# Side-chain changes in a minibinder against a DUF1508 protein

The target was a DUF1508 domain-containing protein from Microbacteriaceae.

Target sequence: MSGPRIIFTRFLSGESPRLAPWREHHRRVLSQTAVASQSTERGSVVVWRLVSSNNRELARSAEIFGQFHDAVASARSAASSAEITTVCLVSDERGGSYGWYLADADRPVAICARWYDAERERRHAVELAIKGLALATVGEGARELMDSGARRSGRNV

Starting binder sequence: EIYIIQAEPPQTKKEQKKLAKEAFKLLKKLGPEFRFVKEILDKDGYTDIRYALVPKKELKKYLQ

The two are predicted to dock like this:
């Protein structure tokens, strides 16, 4: 019945304590990219997440968005380009930790949901994420959040 | 066939930009049946980058 889907998570403030672990994970995965410091938003922010049918997180947006419509566009682009993005494997050999992200040329679009303790575990995760993005439904969740989030944007949040 | 583009460690940022340029140029020549894989190896005190251009049908095996 259900398949993988992209859901949107809104934080009321870019300074929210609930966002801090997400930013630290993002920073660590993307430390070798030029897009590291995109997170000075003071108002509400949105991220997207790819989840499996069992509600397991498979991937996260590489960016934190100030506008909901930008998050939706990013999610749709990531889904439509899932099989043509660059697969970026990040290995922290000192710590034995393995991560990944997907990039459109030089621009990261999706990142691993967590770091993995083994390369084989990372491989499985990236395969699931690529397949999940290619099959994901976006419109339903996006429309529901857009009605609330877009109206909030129009209400000057 | 899998194509590997790399340079001797440790790499400077300038060399990494050159590697990226060469890798993208090759990807364009090989076309859409190839997947671009970037491998970022964070070592003690430096980071190395390697690119692989992998036929899409072989990607699962390559990532093993």
């Amino acid at each position: 019945m259900s398949g993988p889907r992209i859901i949107f998570t809104r934080f009321l403030s870019g300074e929210s304590p609930r966002l801090a672990p997400w930013r630290e994970h993002h920073r660590r995965v993307l430390s070798q990219t030029a897009v590291a410091s995109q997170s000075t938003e003071r108002g509400s922010v949105v991220v997207w997440r790819l989840v499996s049918s069992n509600n397991r997180e498979l991937a996260r947006s590489a960016e934190i968005f100030g506008q909901f419509h930008d998050a939706v566009a990013s999610a749709r682009s990531a889904a439509s380009s899932a099989e043509i993005t660059t697969v970026c494997l990040v290995s922290d050999e000192r710590g034995g930790s393995y991560g990944w992200y997907l990039a459109d040329a030089d621009r990261p679009v999706a990142i691993c949901a967590r770091w993995y303790d083994a390369e084989r575990e990372r491989r499985h995760a990236v395969e699931l994420a690529i397949k999940g993005l290619a099959l994901a439904t976006v419109g339903e969740g996006a429309r529901e959040l857009m009605d609330s989030g877009a109206r909030r944007s129009g209400r000057n949040v | 066939e899998i194509y590997i583009i790399q340079a001797e460690p440790p790499q400077t940022k300038k060399e990494q930009k050159k590697l990226a340029k060469e890798a993208f140029k090759l990807l364009k020549k090989l076309g859409p049946e190839f997947r671009f894989v970037k491998e970022i190896l964070d070592k003690d005190g430096y980071t190395d980058i390697r690119y692989a251009l992998v036929p899409k049908k072989e990607l699962k095996k390559y990532l093993q």

All structures and effects on binding described here were computed predictions, with none measured in a laboratory.

## The binder's second strand and flanking helices

The first step combined V37->Y, K56->I and K60->W. V37, on the binder's second strand, rested against target L89. In the binder's second helix, K60 lay against target E127, while K56 only grazed target E83 and I84.

The binder with these changes was predicted to be a far weaker hit than the start, and they were dropped. No reliable bound arrangement emerged. The aromatic rings may have been too bulky, but no single change could be blamed.

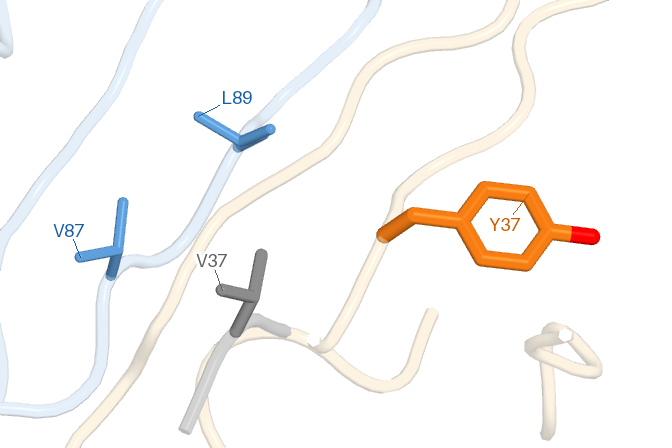
V37->Y is overlaid on the earlier design's pose near target V87 and L89, with the old side chain gray, the new one orange and target residues blue. Only one of the repeated predictions is pictured each time, with dashes for its possible hydrogen bonds; the discussion ignores those that don't recur across predictions.

The next step made F24->I, K38->M and E39->F. F24, in the binder's first helix, touched target A105. Binder K38 paired its backbone with target V87 and L89 and leaned on C88, while binder E39 skimmed target L89.

Swapped into the starting design, these changes greatly impaired predicted binding. The binder could not be placed with confidence, leaving no contacts to explain the loss.

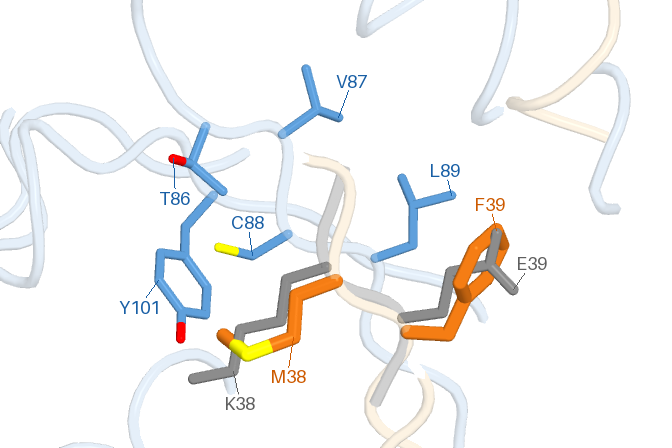
K38->M and E39->F are shown with target T86, V87, C88, L89 and Y101.

K38->E and E39->D revisited the same strand positions, together with L63->E in the second helix, where the leucine nestled against target L89 and R123.

In a word, the prediction was worse, and by a wide margin, with no dependable complex. Aspartate generally suits strands poorly, and a charge beside target L89 could have been costly to bury, so there was more than one plausible cause.

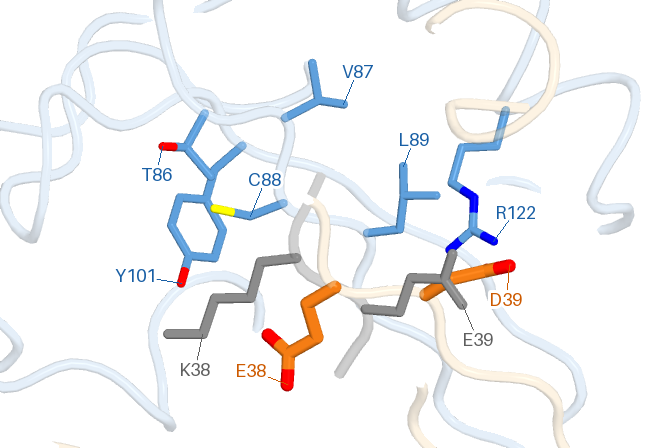
K38->E and E39->D are overlaid on the earlier pose beside target V87, C88, L89, Y101 and R122.

K38->V came next, paired with I40->L. Binder K38 lay against target C88. Binder I40 continued the backbone pairing along target L89 and S91 and touched Q32, V90 and Y101.

Under this variant, interaction with the target was predicted to be strongly disfavoured, and its position was uncertain. Both new residues could still form backbone hydrogen bonds in principle, suggesting that side-chain shape or charge also mattered here.

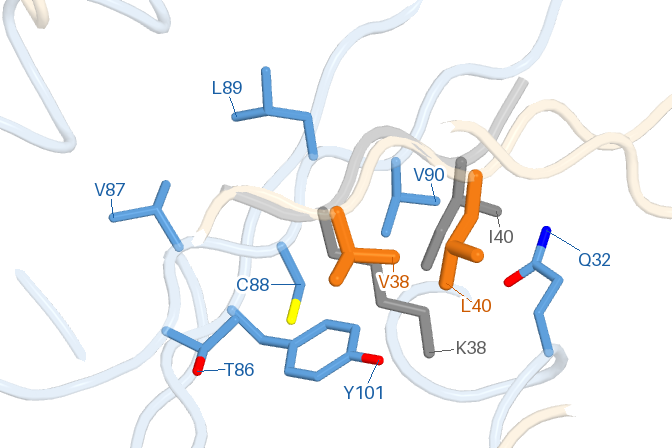
I40->L and K38->V appear among target Q32, C88, L89, V90 and Y101.

Another step placed large aromatic residues outside the strand: F24->W, K56->Y and Q64->W. Binder F24 had touched target A105, and binder K56 had brushed target E83 and I84. The binder's terminal Q64 had met target R123 through packing and a backbone hydrogen bond.

This binder was modelled as a much weaker hit than the start, which remained the best design so far. Crowding was a possible cause, but there was no trustworthy complex in which to check it.

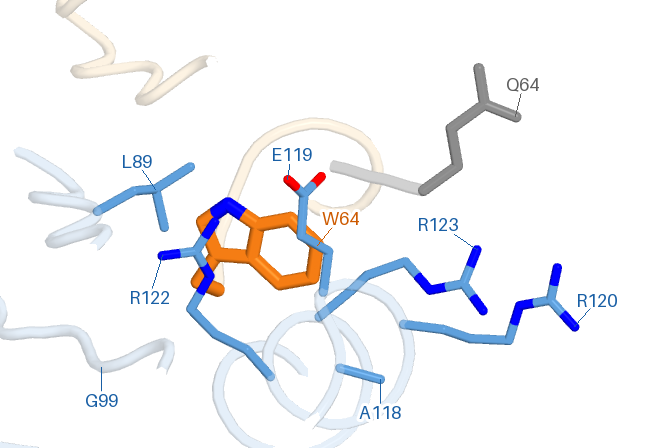
Q64->W is overlaid on the earlier pose near target L89, E119, R120, R122 and R123.

## Around binder position 42 and target L89

The following step joined D42->R with K60->S. Binder D42, late in the second strand, paired its backbone with target S91 and E93 but held its negative charge near target D92. Binder K60 rested on target E127.

Introduced into the best design so far, the pair greatly boosted predicted binding, and both changes were carried forward. R42 kept the strand pairing, lay against target V90, and hydrogen-bonded to target S31 and the backbone of R28 and V29. S60 formed a hydrogen bond with target E127, while binder T47 lost contact with target Q32. Relieving the charge repulsion and reaching another target segment probably helped, although the arginine's share could not be separated from the serine's.

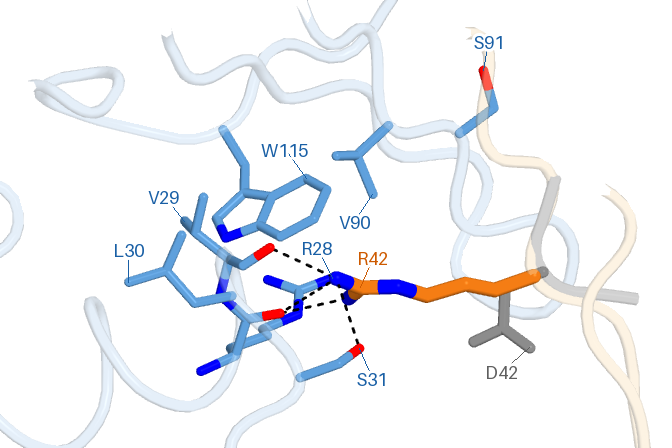
D42->R is shown with target R28, V29, L30, S31, V90, S91 and W115.

I40->F and R42->K were then tried on this new design. Binder I40 sat against target V90 and Y101, and binder R42 reached target R28, V29 and S31.

Summed up briefly, the predicted result was far worse, and no convincing complex formed. Lysine preserved the charge but lacked arginine's broad hydrogen-bonding head, while phenylalanine may have overfilled the isoleucine's space. Either could have accounted for the loss.

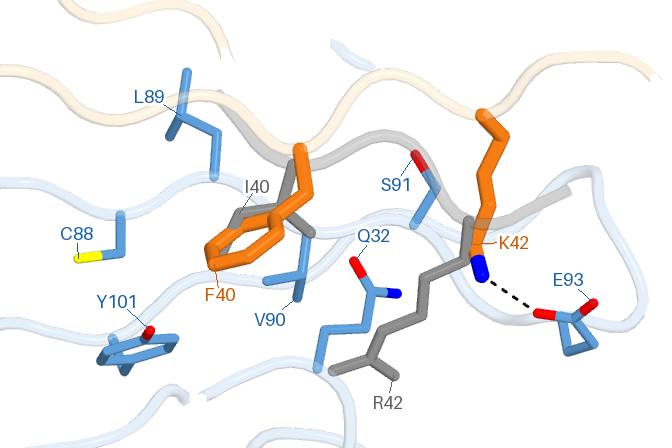
R42->K and I40->F appear with target Q32, V90, S91, E93 and Y101.

The next step combined V37->R, R42->T and L63->Y. Binder V37 and L63 both touched target L89, and R42 supplied the binder's hydrogen bonds around target V29.

With this variant, the computed interaction was heavily disfavoured, and its geometry was unresolved. Threonine was presumably too short to replace arginine's bonds, and the other changes brought charge and bulk to a nonpolar contact.

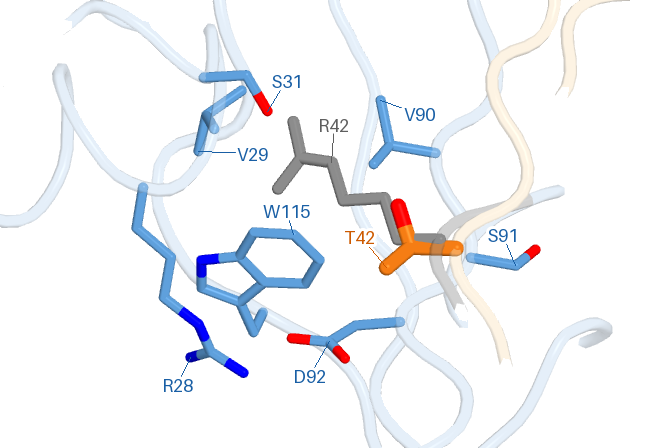
R42->T is overlaid on the earlier pose beside target R28, V29, S31, V90 and D92.

I40->T and R42->W replaced the binder residues that shared target V90, the isoleucine also touching target Y101.

The resulting binder was a far weaker predicted hit than the best design so far. Both positions kept their backbone pairing, but T40 lost the packing against target V90 and Y101. W42 lay on target D92 without arginine's side-chain hydrogen bonds, and binder T47 regained target Q32. Strand pairing alone appeared insufficient to make up for the lost side-chain contacts.

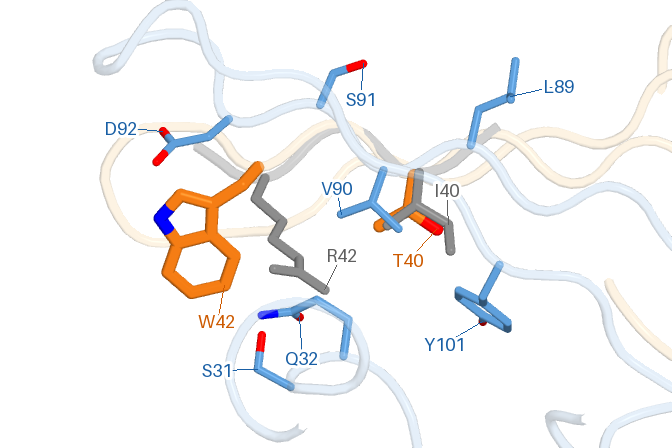
R42->W and I40->T are shown with target S31, Q32, V90, D92 and Y101.

V37->I and D44->N followed. Binder V37 touched target L89, while D44, in the loop after the binder's second strand, lay against target R94 and formed a salt bridge with it.

Placed in the best design so far, these changes impaired modelled binding. I37 still touched target L89, but N44 merely brushed target E93, and binder K43 lost its salt bridge to that residue. Weaker charge pairing was a plausible reason, though the larger side chain at 37 may also have contributed.

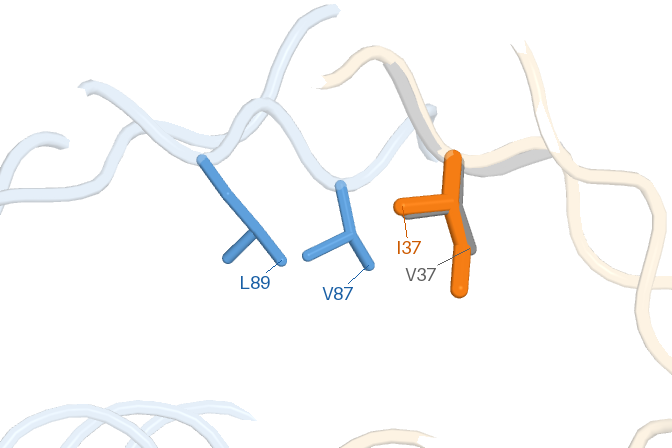
V37->I is shown beside target V87 and L89.

Another step paired L41->K with L63->E. Binder L41 had only glancing contact with target S91, whereas binder L63 sat against target L89 and R123.

The short verdict on predicted binding was much worse, with no settled placement on the target. Both variants containing L63->E had now fared badly, hinting that this site preferred a nonpolar residue, although neither tested the change alone.

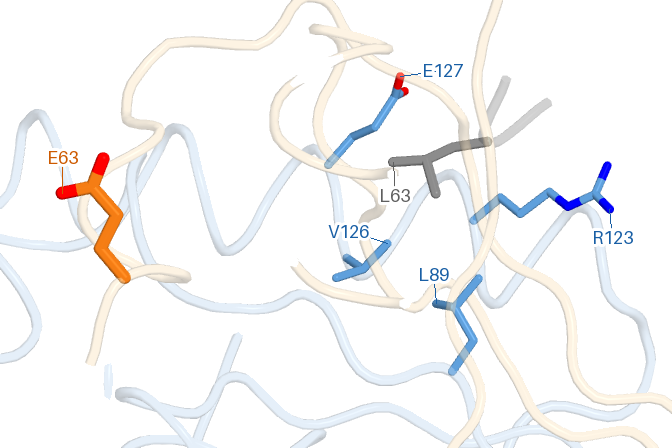
L63->E is overlaid on the earlier pose near target L89, R123, V126 and E127.

## Both ends of the paired strand

F36->S was combined with R42->Q. Binder F36 rested on target T86 and paired its backbone with V87, while binder R42 bridged target V90 and the segment from R28 to S31.

Under this variant, predicted interaction was essentially unaffected, and the best design so far was retained. S36 kept the phenylalanine's contacts. Q42 kept the strand pairing and the bond to target S31, but lost target R28, V29 and V90. Binder F24 regained target A105, and binder I40 and T47 regained target Q32. Arginine thus seemed replaceable here, though the serine or the regained contacts may have offset a cost.

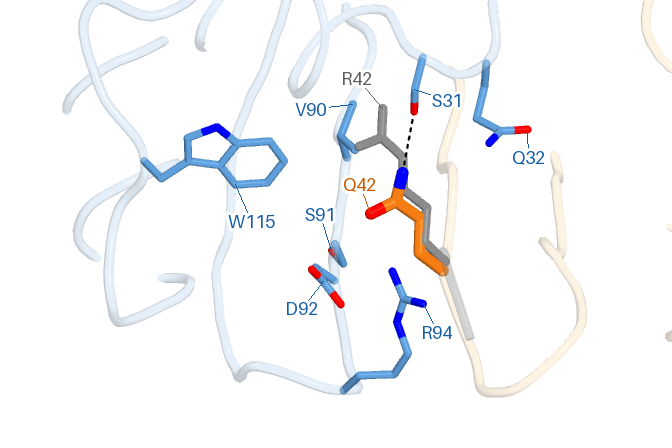
R42->Q appears with target S31, Q32, V90, S91 and D92.

The next step made R35->V and R42->M, removing an arginine from each end. Binder R35 had hydrogen-bonded to the backbone of target A82, E83 and T85 and to the T85 side chain, while lying against E83, I84 and V87. Binder R42 had bonded to target R28, V29 and S31.

This binder was computed to be a much weaker hit than the best design so far. V35 simply touched target T85 and T86, and M42, still strand-paired, touched target Q32, S91 and D92. Binder D44 lost target R94. Gains elsewhere, including a backbone bond from binder F36 to target T85, apparently could not replace the missing polar contacts.

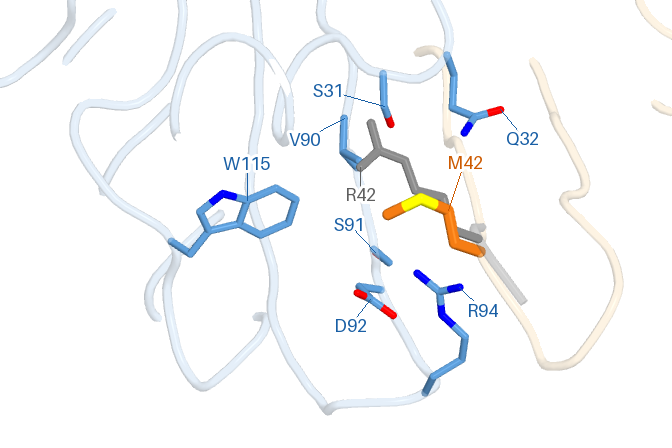
R42->M is shown among target S31, Q32, S91, D92 and R94.

R35->E, F36->L and R42->V again replaced both arginines that bonded to the target's backbone, along with the ring lying on target T86.

Swapped into the best design so far, the set reduced predicted binding. L36 preserved the earlier contacts, but E35 hardly met the target and V42 kept only its backbone pairing. Binder K43 and D44 lost their salt bridges, although binder F24 and T47 gained contacts with target A105 and Q32, respectively. Neither glutamate nor valine could donate arginine's side-chain hydrogen bonds, which may explain the decline.

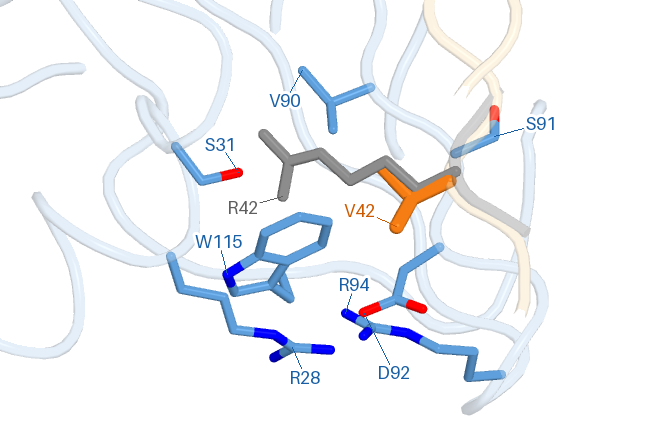
R42->V appears with target R28, S31, V90, S91 and D92.

## The contact with target T86 and residues outside the interface

F36->S returned, this time with Y51->H. Binder F36 lay on target T86, while Y51, on the binder's third strand, had no lasting contact with the target.

In a word, the prediction was better, and both changes were carried forward. S36 still touched target T86 and paired with V87, and H51 stayed out of the interface. Binder K56 gained a hydrogen bond to the backbone of target E83, while binder R42 lost its bond to target S31. This exchange did not clearly explain the gain, but position 36 evidently needed no aromatic ring.

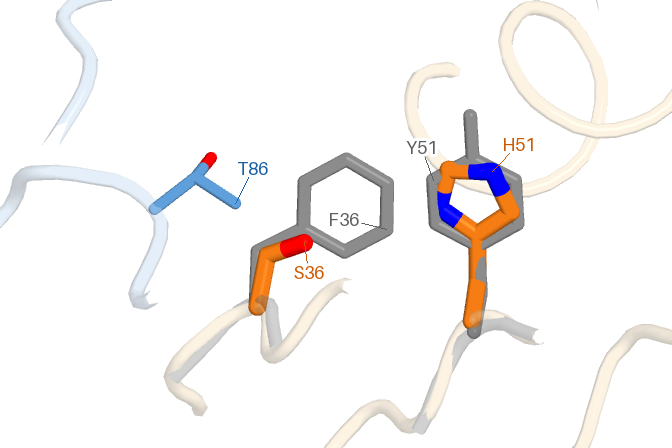
F36->S and Y51->H are shown with target T86.

The next step combined E8->P, S36->L and H51->Y, restoring the tyrosine. Of these binder residues, only S36 steadily contacted the target, at T86 and V87. E8 lay in a binder loop.

Under this variant, interaction was predicted to be favoured over the best design so far, and the changes were kept. L36 made the same contacts as serine, P8 and Y51 made no persistent ones, and binder F24 settled back onto target A105. Proline may have stiffened its loop, or leucine may have covered target T86 better, but the contacts left the cause open.

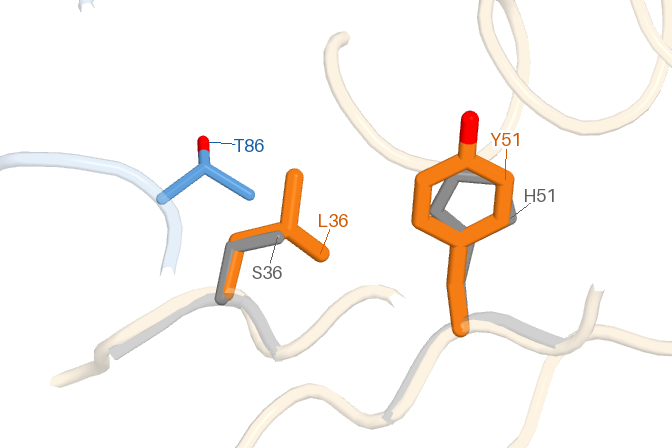
S36->L and H51->Y are shown with target T86.

## The interface as a whole

The best design overall carried E8->P, F36->L, D42->R and K60->S. It was predicted to bind far better than the start, with a confidently modelled interface.

Final binder sequence: EIYIIQAPPPQTKKEQKKLAKEAFKLLKKLGPEFRLVKEILRKDGYTDIRYALVPKKELSKYLQ

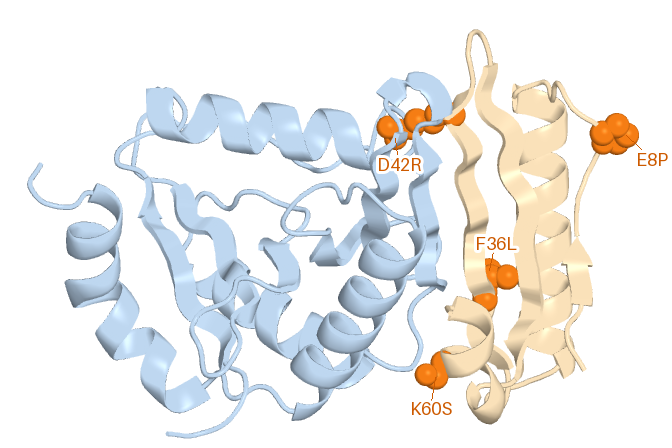
The whole final complex shows the target in pale blue and the binder in pale orange, with side chains that differ from the start as orange spheres.

The predictions favoured a binder strand whose positions 36, 38, 40 and 42 paired with the backbone of target V87, L89, S91 and E93. At each end, they favoured a long side chain that donated hydrogen bonds: R35 toward target A82, E83 and T85, and R42 toward target R28 and V29. Glutamine at 42 was tolerated in one combination.

Between those ends, the preferred binder kept V37 and L63 on target L89, K38 on target C88, and I40 on target V90 and Y101. Position 36 accepted phenylalanine, serine or leucine. Around the edges, binder F24 and D44 touched target A105 and R94, respectively, and the polar K56 and S60 hydrogen-bonded to target E83 and E127.

Because changes always came in groups, the cautions remained inferences. The predictions leaned against an acidic residue near target D92, charged or aromatic residues at binder 37 and 63, replacing binder K38 or I40, and side chains unable to supply long-reaching hydrogen bonds at 35 and 42.